# Side-chain replacements in a nanobody against a YCII-related protein

The target is a bacterial YCII-related domain-containing protein, and the sequence used may be just one domain of it.

Target sequence: MKVIAIMNYIQDKEKLQVTWPAHLLYRQGFLEDGRLRAAGPFADELGALWTLEVETVDEAETIVKGDPLAEAGVCVSSKLYPLGPVVVSPVKVPI

Starting nanobody (VHH): DVQLVESGGGLVQPGGSLRLSCAASESIFKGNSMAWYRQGPGEQRELVAVITSSDRQLYADSVKGRFTISRDNAKNMVYLLMSNLRPEDTAVYYCNRLTPGPWGQGTQVTVSS

Predicted complex (target, then binder):
Amino acid sequence: MKVIAIMNYIQDKEKLQVTWPAHLLYRQGFLEDGRLRAAGPFADELGALWTLEVETVDEAETIVKGDPLAEAGVCVSSKLYPLGPVVVSPVKVPI
Amino acid sequence: DVQLVESGGGLVQPGGSLRLSCAASESIFKGNSMAWYRQGPGEQRELVAVITSSDRQLYADSVKGRFTISRDNAKNMVYLLMSNLRPEDTAVYYCNRLTPGPWGQGTQVTVSS
Repeated sequence: MKVIAIMNYIQDKEKLQVTWPAHLLYRQGFLEDGRLRAAGPFADELGALWTLEVETVDEAETIVKGDPLAEAGVCVSSKLYPLGPVVVSPVKVPI
Repeated sequence: DVQLVESGGGLVQPGGSLRLSCAASESIFKGNSMAWYRQGPGEQRELVAVITSSDRQLYADSVKGRFTISRDNAKNMVYLLMSNLRPEDTAVYYCNRLTPGPWGQGTQVTVSS
């Protein structure tokens, strides 16, 4: 099933910078196993969107809450949105 | 008044192994991700490995497959088992939770022929 995760971060730039390398290592594992299909920070860098491919919503919640940013208090909130049927454009654009 | 104590460093040949230990106060350790960092000569401190409070292990690409992080929650201890060491692993190694500081004294690892 497909789940969108929306995360919001604290505005403390120093704490975000210190925890970010651990977050990247965490994120990389799910990119490699295919459970994280897309990840991108918001343009203001105060949050991010993840697109997850998982078995259950509980699996998605476990993945999001296991992030070092969440344990460090950098991720101040997260919301999960299970998706229905998805339509994807056949036209490719640069990322 | 020291809340982080790293130990186990030393001089080793390339291909050798070392086991680092970190004793942390309960206030630093309990409920937190713990990490090992290193700082080579003239370099900035870099993240090496993380172990979450639920025992999930994360590694920088430069050490993946060679280093193993572990924790003992009963003793507030974090360990770093380093195998197949390379000269590039020469650094002072620090443990901490994921914060800007404070830092312990670190433990020197030197990999040299």

The site is mostly helical. It includes the target's nonpolar V18, P21, A22, L25, P68 and A72, aromatic Y26 and F30, polar T19, and charged E14, K15 and E71. Numbering is sequential along each chain and follows no antibody scheme.

All structures and binding changes here come from a computer model's assessment of each variant's interface, and none is measured. Each candidate carries replacements in the binder and is compared with the working design, the best so far.

## T52L and D55G

What happens when CDR2 of the starting nanobody receives T52L and D55G?

Result: The pair is computed to be favorable, and this candidate becomes the working design. The binder's T52 only grazes the target's G66 and E71, whereas L52 rests against Y26 and P68. Position 55 makes no lasting contact before or after. A larger hydrophobic side chain plausibly suits the two rings, but the gain cannot be assigned to either replacement alone.

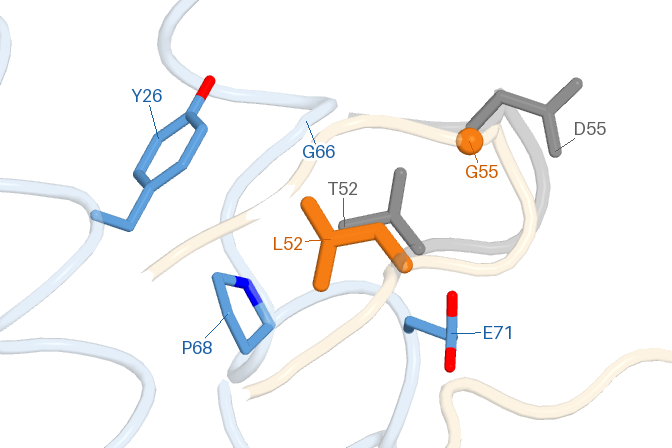
T52L and D55G, with old side chains in gray, new ones in orange, and target Y26, G66, P68 and E71 in blue. Dashes in these pictures mark polar contacts in a single prediction; some don't hold up in repeat predictions, and the text doesn't count them.

## L98P

How does L98P, in CDR3, affect the design?

Result: Predicted affinity is essentially unchanged, so L98 stays. Like leucine, proline lies against the target's A22, and its backbone adds a hydrogen bond to T19. The binder's P100 gains the target's K15, while its R56 loses Y26. These changes may cancel out.

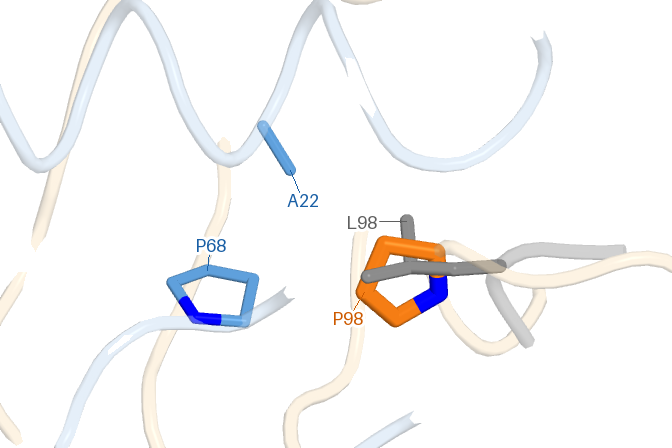
L98P with target A22 and P68.

## T99N

What follows from T99N, in CDR3?

Result: The replacement is computed to be neutral and is not kept. Threonine brushes the target's V18, while asparagine leans on K15. The binder's L98 picks up the target's P68, but L52 lets go of it, and P100 loses the target's E14. Swapping one polar side chain for another seems merely to redistribute contacts.

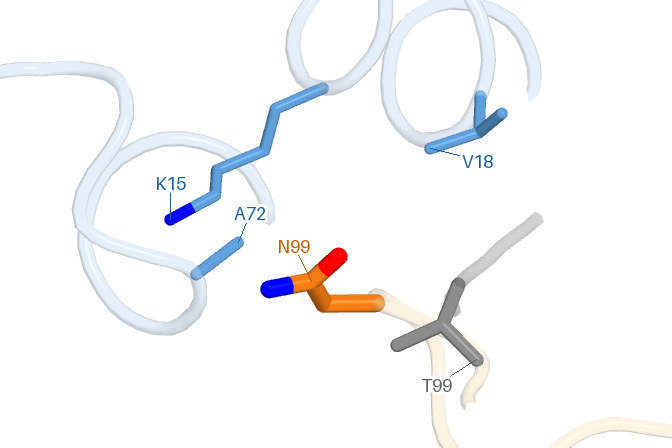
T99N with target K15, V18 and A72.

## L58F and Y59W

How does CDR2 respond to L58F together with Y59W?

Result: This candidate is expected to reduce affinity sharply and is dropped. In the working design, L58 nestles against the target's L25 and Y26, and Y59 just reaches L25. With both enlarged, the model cannot place the binder reliably. Crowding is a possible cause, though neither replacement is isolated.

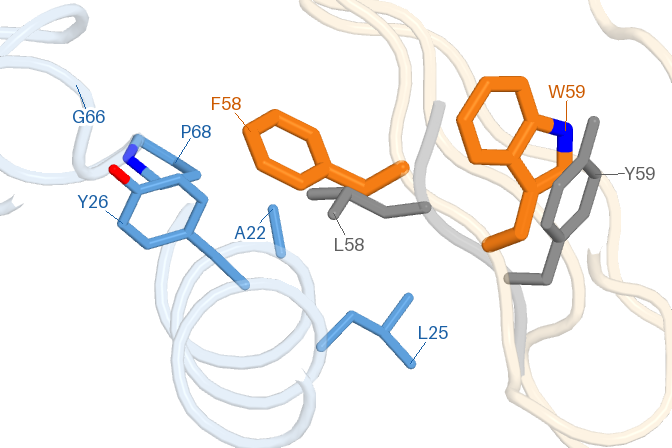
L58F and Y59W with target A22, L25, Y26, G66 and P68.

## L52R and Y59F

What do L52R and Y59F, both in CDR2, do?

Result: Together they are computed to be strongly unfavorable, and neither is retained. No dependable binding arrangement emerges. Arginine brings a charge where leucine covered the target's Y26 and P68, while phenylalanine removes the hydroxyl from a residue at the fringe of the target's L25. The charge looks more disruptive, but that is an inference.

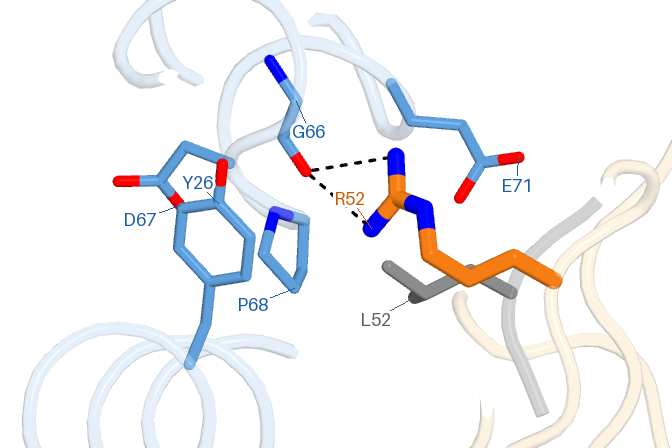
L52R with target Y26, G66, D67, P68 and E71.

## L58G

What is the effect of L58G, in CDR2?

Result: A large loss of affinity is expected, so L58 remains. Glycine removes the side chain that covered the target's L25 and Y26, and the binder's placement becomes uncertain. Lost hydrophobic contact and a more flexible backbone could both contribute.

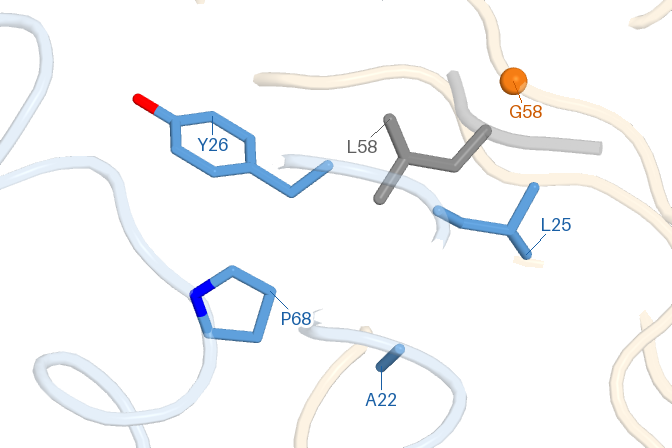
L58G with target A22, L25, Y26 and P68.

## L58V

And how does L58V fare at the same position?

Result: It too is computed to be highly unfavorable and is set aside. The model again finds no convincing complex. Valine is hydrophobic, but it is shorter than leucine and branches nearer the backbone. Covering the target's L25 and Y26 therefore seems to require suitable reach and shape as well as nonpolar character.

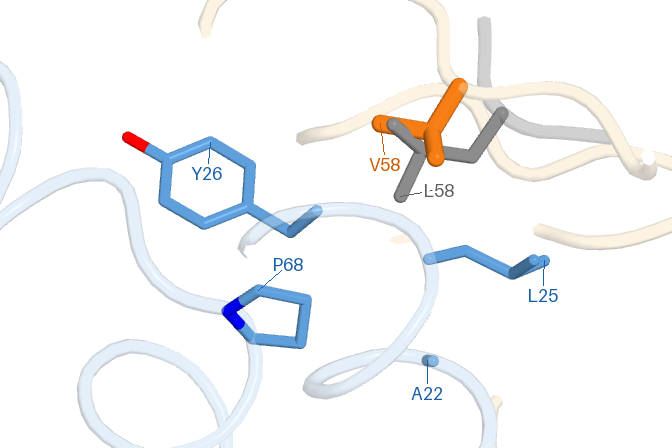
L58V with target A22, L25, Y26 and P68.

## S33V and L52A

What comes of combining S33V in CDR1 with L52A in CDR2?

Result: The combination is expected to reduce affinity greatly and is discarded. The binder's S33 hydrogen-bonds to the target's E71 through its side chain and backbone, and valine lacks the hydroxyl. Alanine removes most of the side chain that met the target's Y26 and P68. Either loss could explain why the predicted complex becomes unreliable.

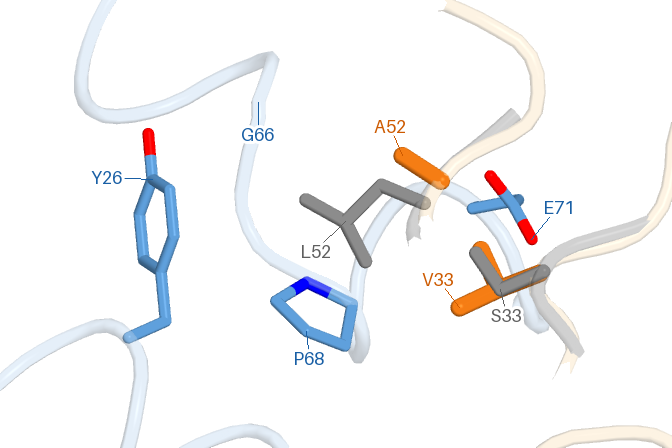
S33V and L52A, laid onto the earlier design's pose, with target Y26, G66, P68 and E71.

## V50Y and P100H

How does the design take V50Y in CDR2 with P100H in CDR3?

Result: The computed effect is very unfavorable, and the working design stands. The binder's V50 lightly touches the target's A22, and its P100 sits against E14 and V18. The variant has no trustworthy placement. Tyrosine may be too bulky, or histidine may give up a loop shape that proline supports.

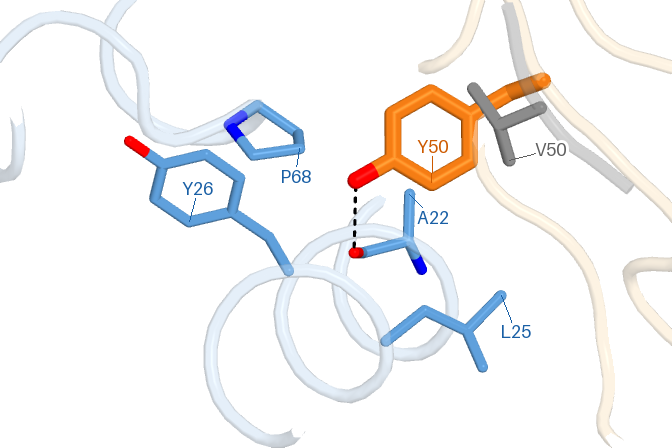
V50Y with target A22, L25, Y26 and P68.

## L58F and L98I

What happens with L58F in CDR2 and L98I in CDR3?

Result: This candidate is expected to reduce affinity and is not adopted. F58 keeps the target's L25 and Y26, while I98 keeps A22 and adds P68. The binder's T99 gains contact with the target's K15 and a hydrogen bond to T19. However, binder residues L52, R56 and P100 lose the target's P68, Y26 and E14, respectively.

Phenylalanine can thus be accommodated at position 58 in this combination, hinting that Y59W contributed to the earlier, larger loss. Which replacement is costly here remains unresolved.

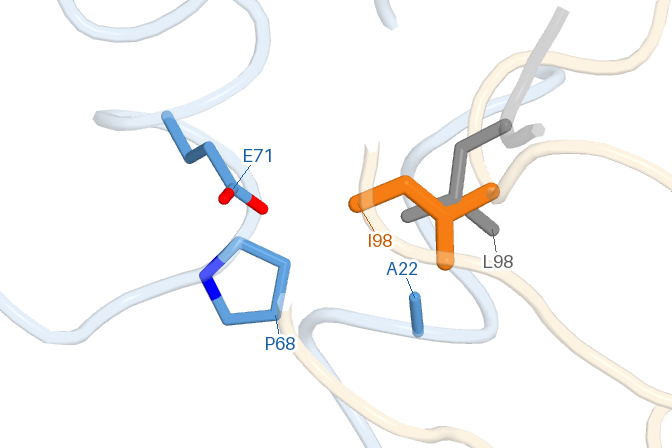
L98I with target A22, P68 and E71.

## T99V

What does T99V do in CDR3?

Result: It is expected to enhance affinity and joins the working design. Where threonine skimmed the target's V18, valine settles against K15 and A72. The binder's L98 gains a backbone hydrogen bond to the target's T19, and P100 also reaches K15.

Valine is close to threonine in shape, with a methyl in place of the hydroxyl. Since polar asparagine brought no gain, this spot appears to prefer a nonpolar group beside the target's alanine and the carbon chain of its lysine.

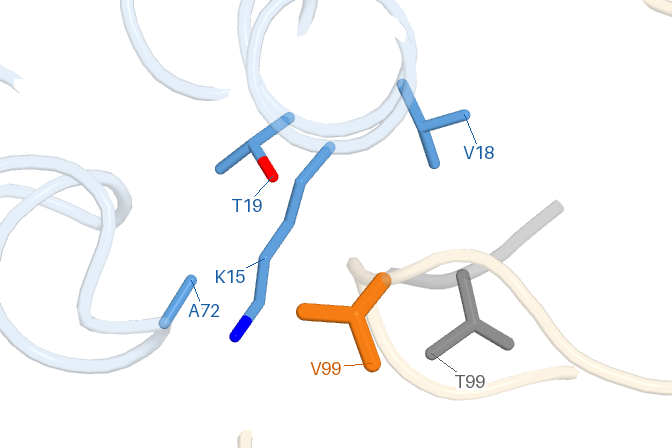
T99V with target K15, V18, T19 and A72.

## Q57L

What is the outcome of Q57L, in CDR2?

Result: The replacement is computed to be favorable and is carried forward. Neither glutamine nor leucine makes persistent contact with the target, so contacts do not explain the gain. An indirect effect on the binder's neighboring R56 and L58 is conceivable.

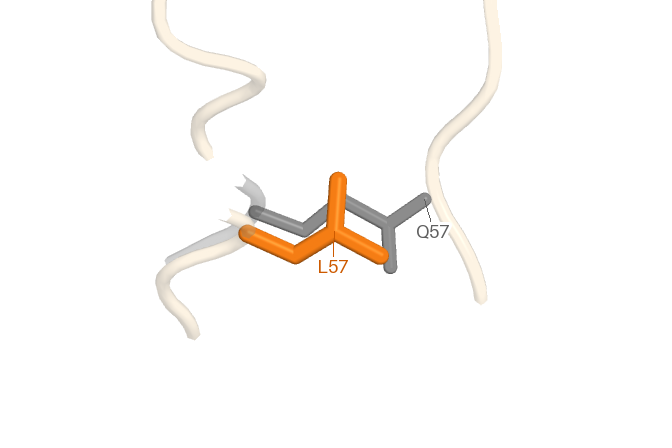
Q57L, with no target residue close enough to be drawn.

## L57P and V99T

How do L57P in CDR2 and V99T in CDR3 perform together?

Result: A steep fall in affinity is expected, so L57 and V99 stay. Restoring threonine trades the contact with the target's A72 for a glancing one with V18. The binder's L98 loses its backbone hydrogen bond to the target's T19, and R56 loses Y26. Proline at 57 remains away from the target but could distort CDR2. Undoing the earlier valine gain probably accounts for some of the drop.

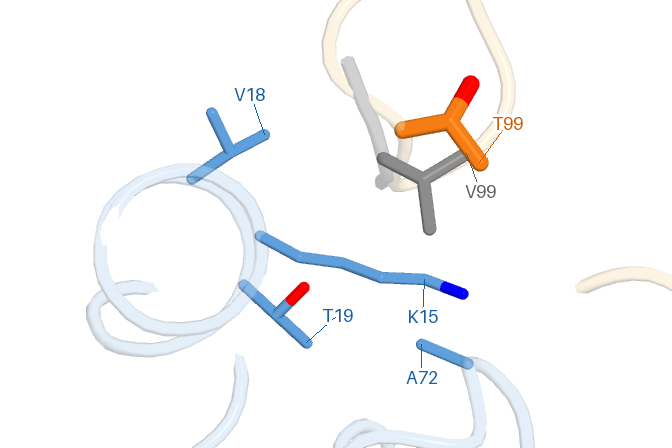
V99T with target K15, V18, T19 and A72.

## R56E

What does the charge reversal R56E do in CDR2?

Result: It is computed to be strongly unfavorable and is rejected. Arginine lies against the target's Y26 and F30, near the like-charged R35. Glutamate removes that like-charge pairing but holds only Y26. In the binder's CDR3, L98 loses its hydrogen bond to the target's T19, and P100 loses E14 and K15. Arginine's length and flat, positive tip suit aromatic rings, which apparently outweighs any repulsion.

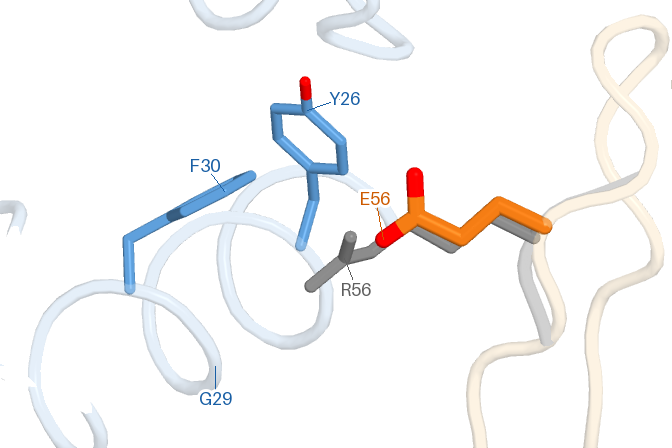
R56E with target Y26, G29 and F30.

## S33N

How does S33N, in CDR1, turn out?

Result: Affinity is expected to fall substantially, and S33 is kept. The binder shifts position, leaving asparagine in faint contact with the target's G29 and without serine's hydrogen bonds to E71. The binder's S53 also loses E71, and L52 loses Y26. Asparagine can donate hydrogen bonds, but its larger amide seems unable to reproduce serine's geometry.

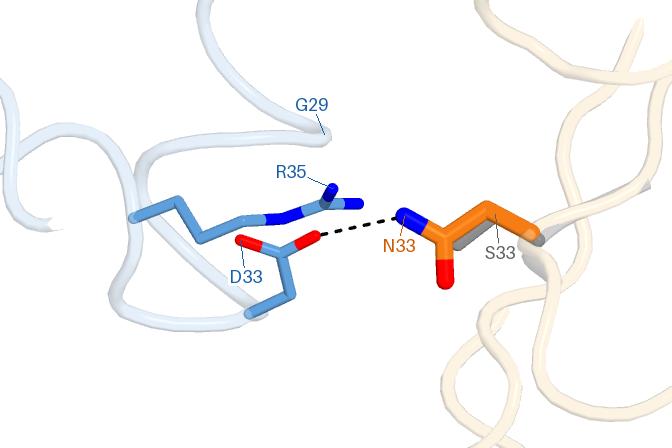
S33N, with the old binder laid onto the new pose, and target G29, D33 and R35.

## S53T

What is the effect of S53T, in CDR2?

Result: Computed affinity stays about the same, and the working design keeps serine. Both side chains hydrogen-bond to the target's E71. The shared hydroxyl probably does the work, with the extra methyl making little difference.

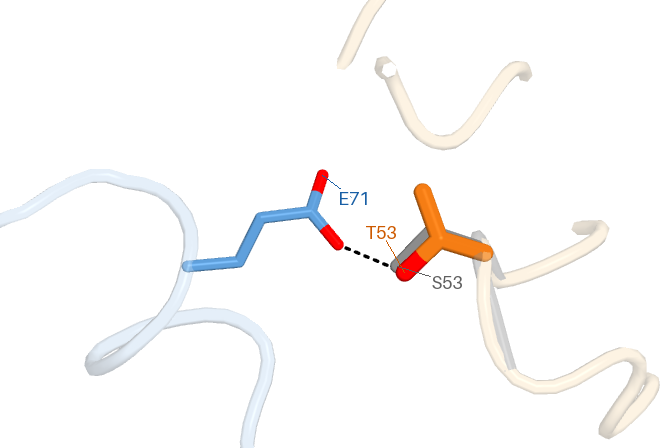
S53T with target E71.

## S33R

What happens when CDR1 receives S33R?

Result: The replacement is computed to be unfavorable and is not taken up. In place of serine's hydrogen bonds, arginine bonds to the backbone of the target's E71 and lies along E71 and A72. The binder's Y37 gains a hydrogen bond to the target's V18 backbone, and L52 gains P68 and E71.

In CDR3, however, L98 loses the target's T19 and P68, and V99 loses A72. The long side chain may displace that loop, so opposite charge alone seems insufficient beside the target's E71.

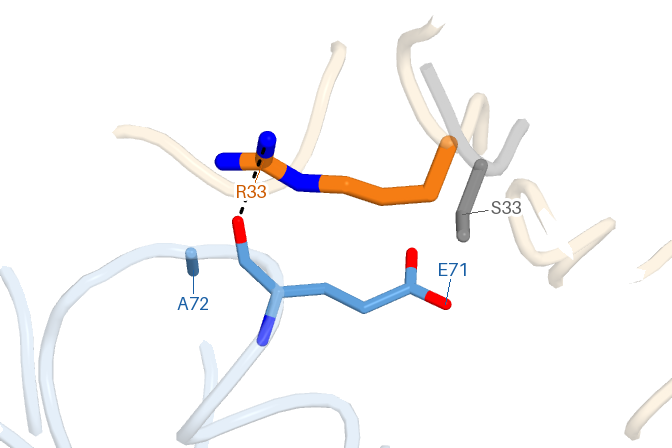
S33R with target E71 and A72.

## The final design

The best design overall carries T52L, D55G, Q57L and T99V. It is expected to bind far more strongly than the starting nanobody, and its interface is predicted with confidence.

Final sequence: DVQLVESGGGLVQPGGSLRLSCAASESIFKGNSMAWYRQGPGEQRELVAVILSSGRLLYADSVKGRFTISRDNAKNMVYLLMSNLRPEDTAVYYCNRLVPGPWGQGTQVTVSS

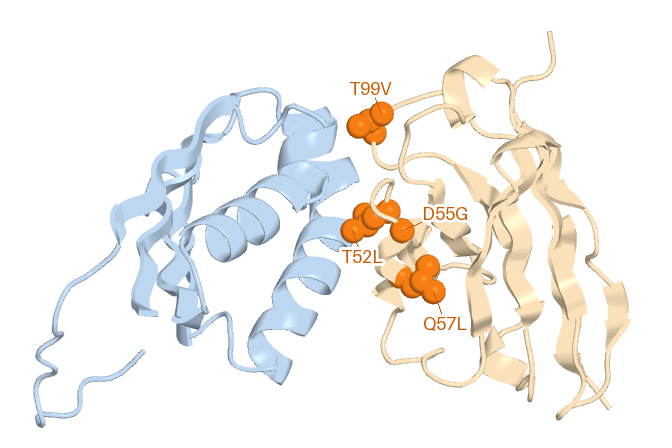
The final complex, with the target in pale blue, the binder in pale orange, and side chains that differ from the start as orange spheres.

## What this target wants from a binder

The predictions favor hydrophobic cover over the target's helices. The binder's L58 meets the target's L25 and Y26, L52 meets Y26, and framework L47 meets P21, A22 and L25. The binder's R56 extends this cover to the target's F30.

Beside the target's E71, small hydroxyl side chains are favored: serine at binder position 33, and serine or threonine at 53. The framework's K64 adds a salt bridge to the target's E32, though no candidate tests its importance.

In CDR3, the model prefers nonpolar valine at 99, against the target's A72. The binder's L98, for which proline does about as well, contacts the target's A22 and P68 and hydrogen-bonds to T19 through its backbone. The binder's P100 covers the target's E14, K15 and V18. Leucine at binder position 57 is also favored, without touching the target.

The predictions argue against shrinking L58, reversing the charge of R56, or enlarging S33. Arginine or alanine at 52, aromatic swaps at 59, L57P, V50Y and P100H also call for caution, although each appears only alongside another replacement.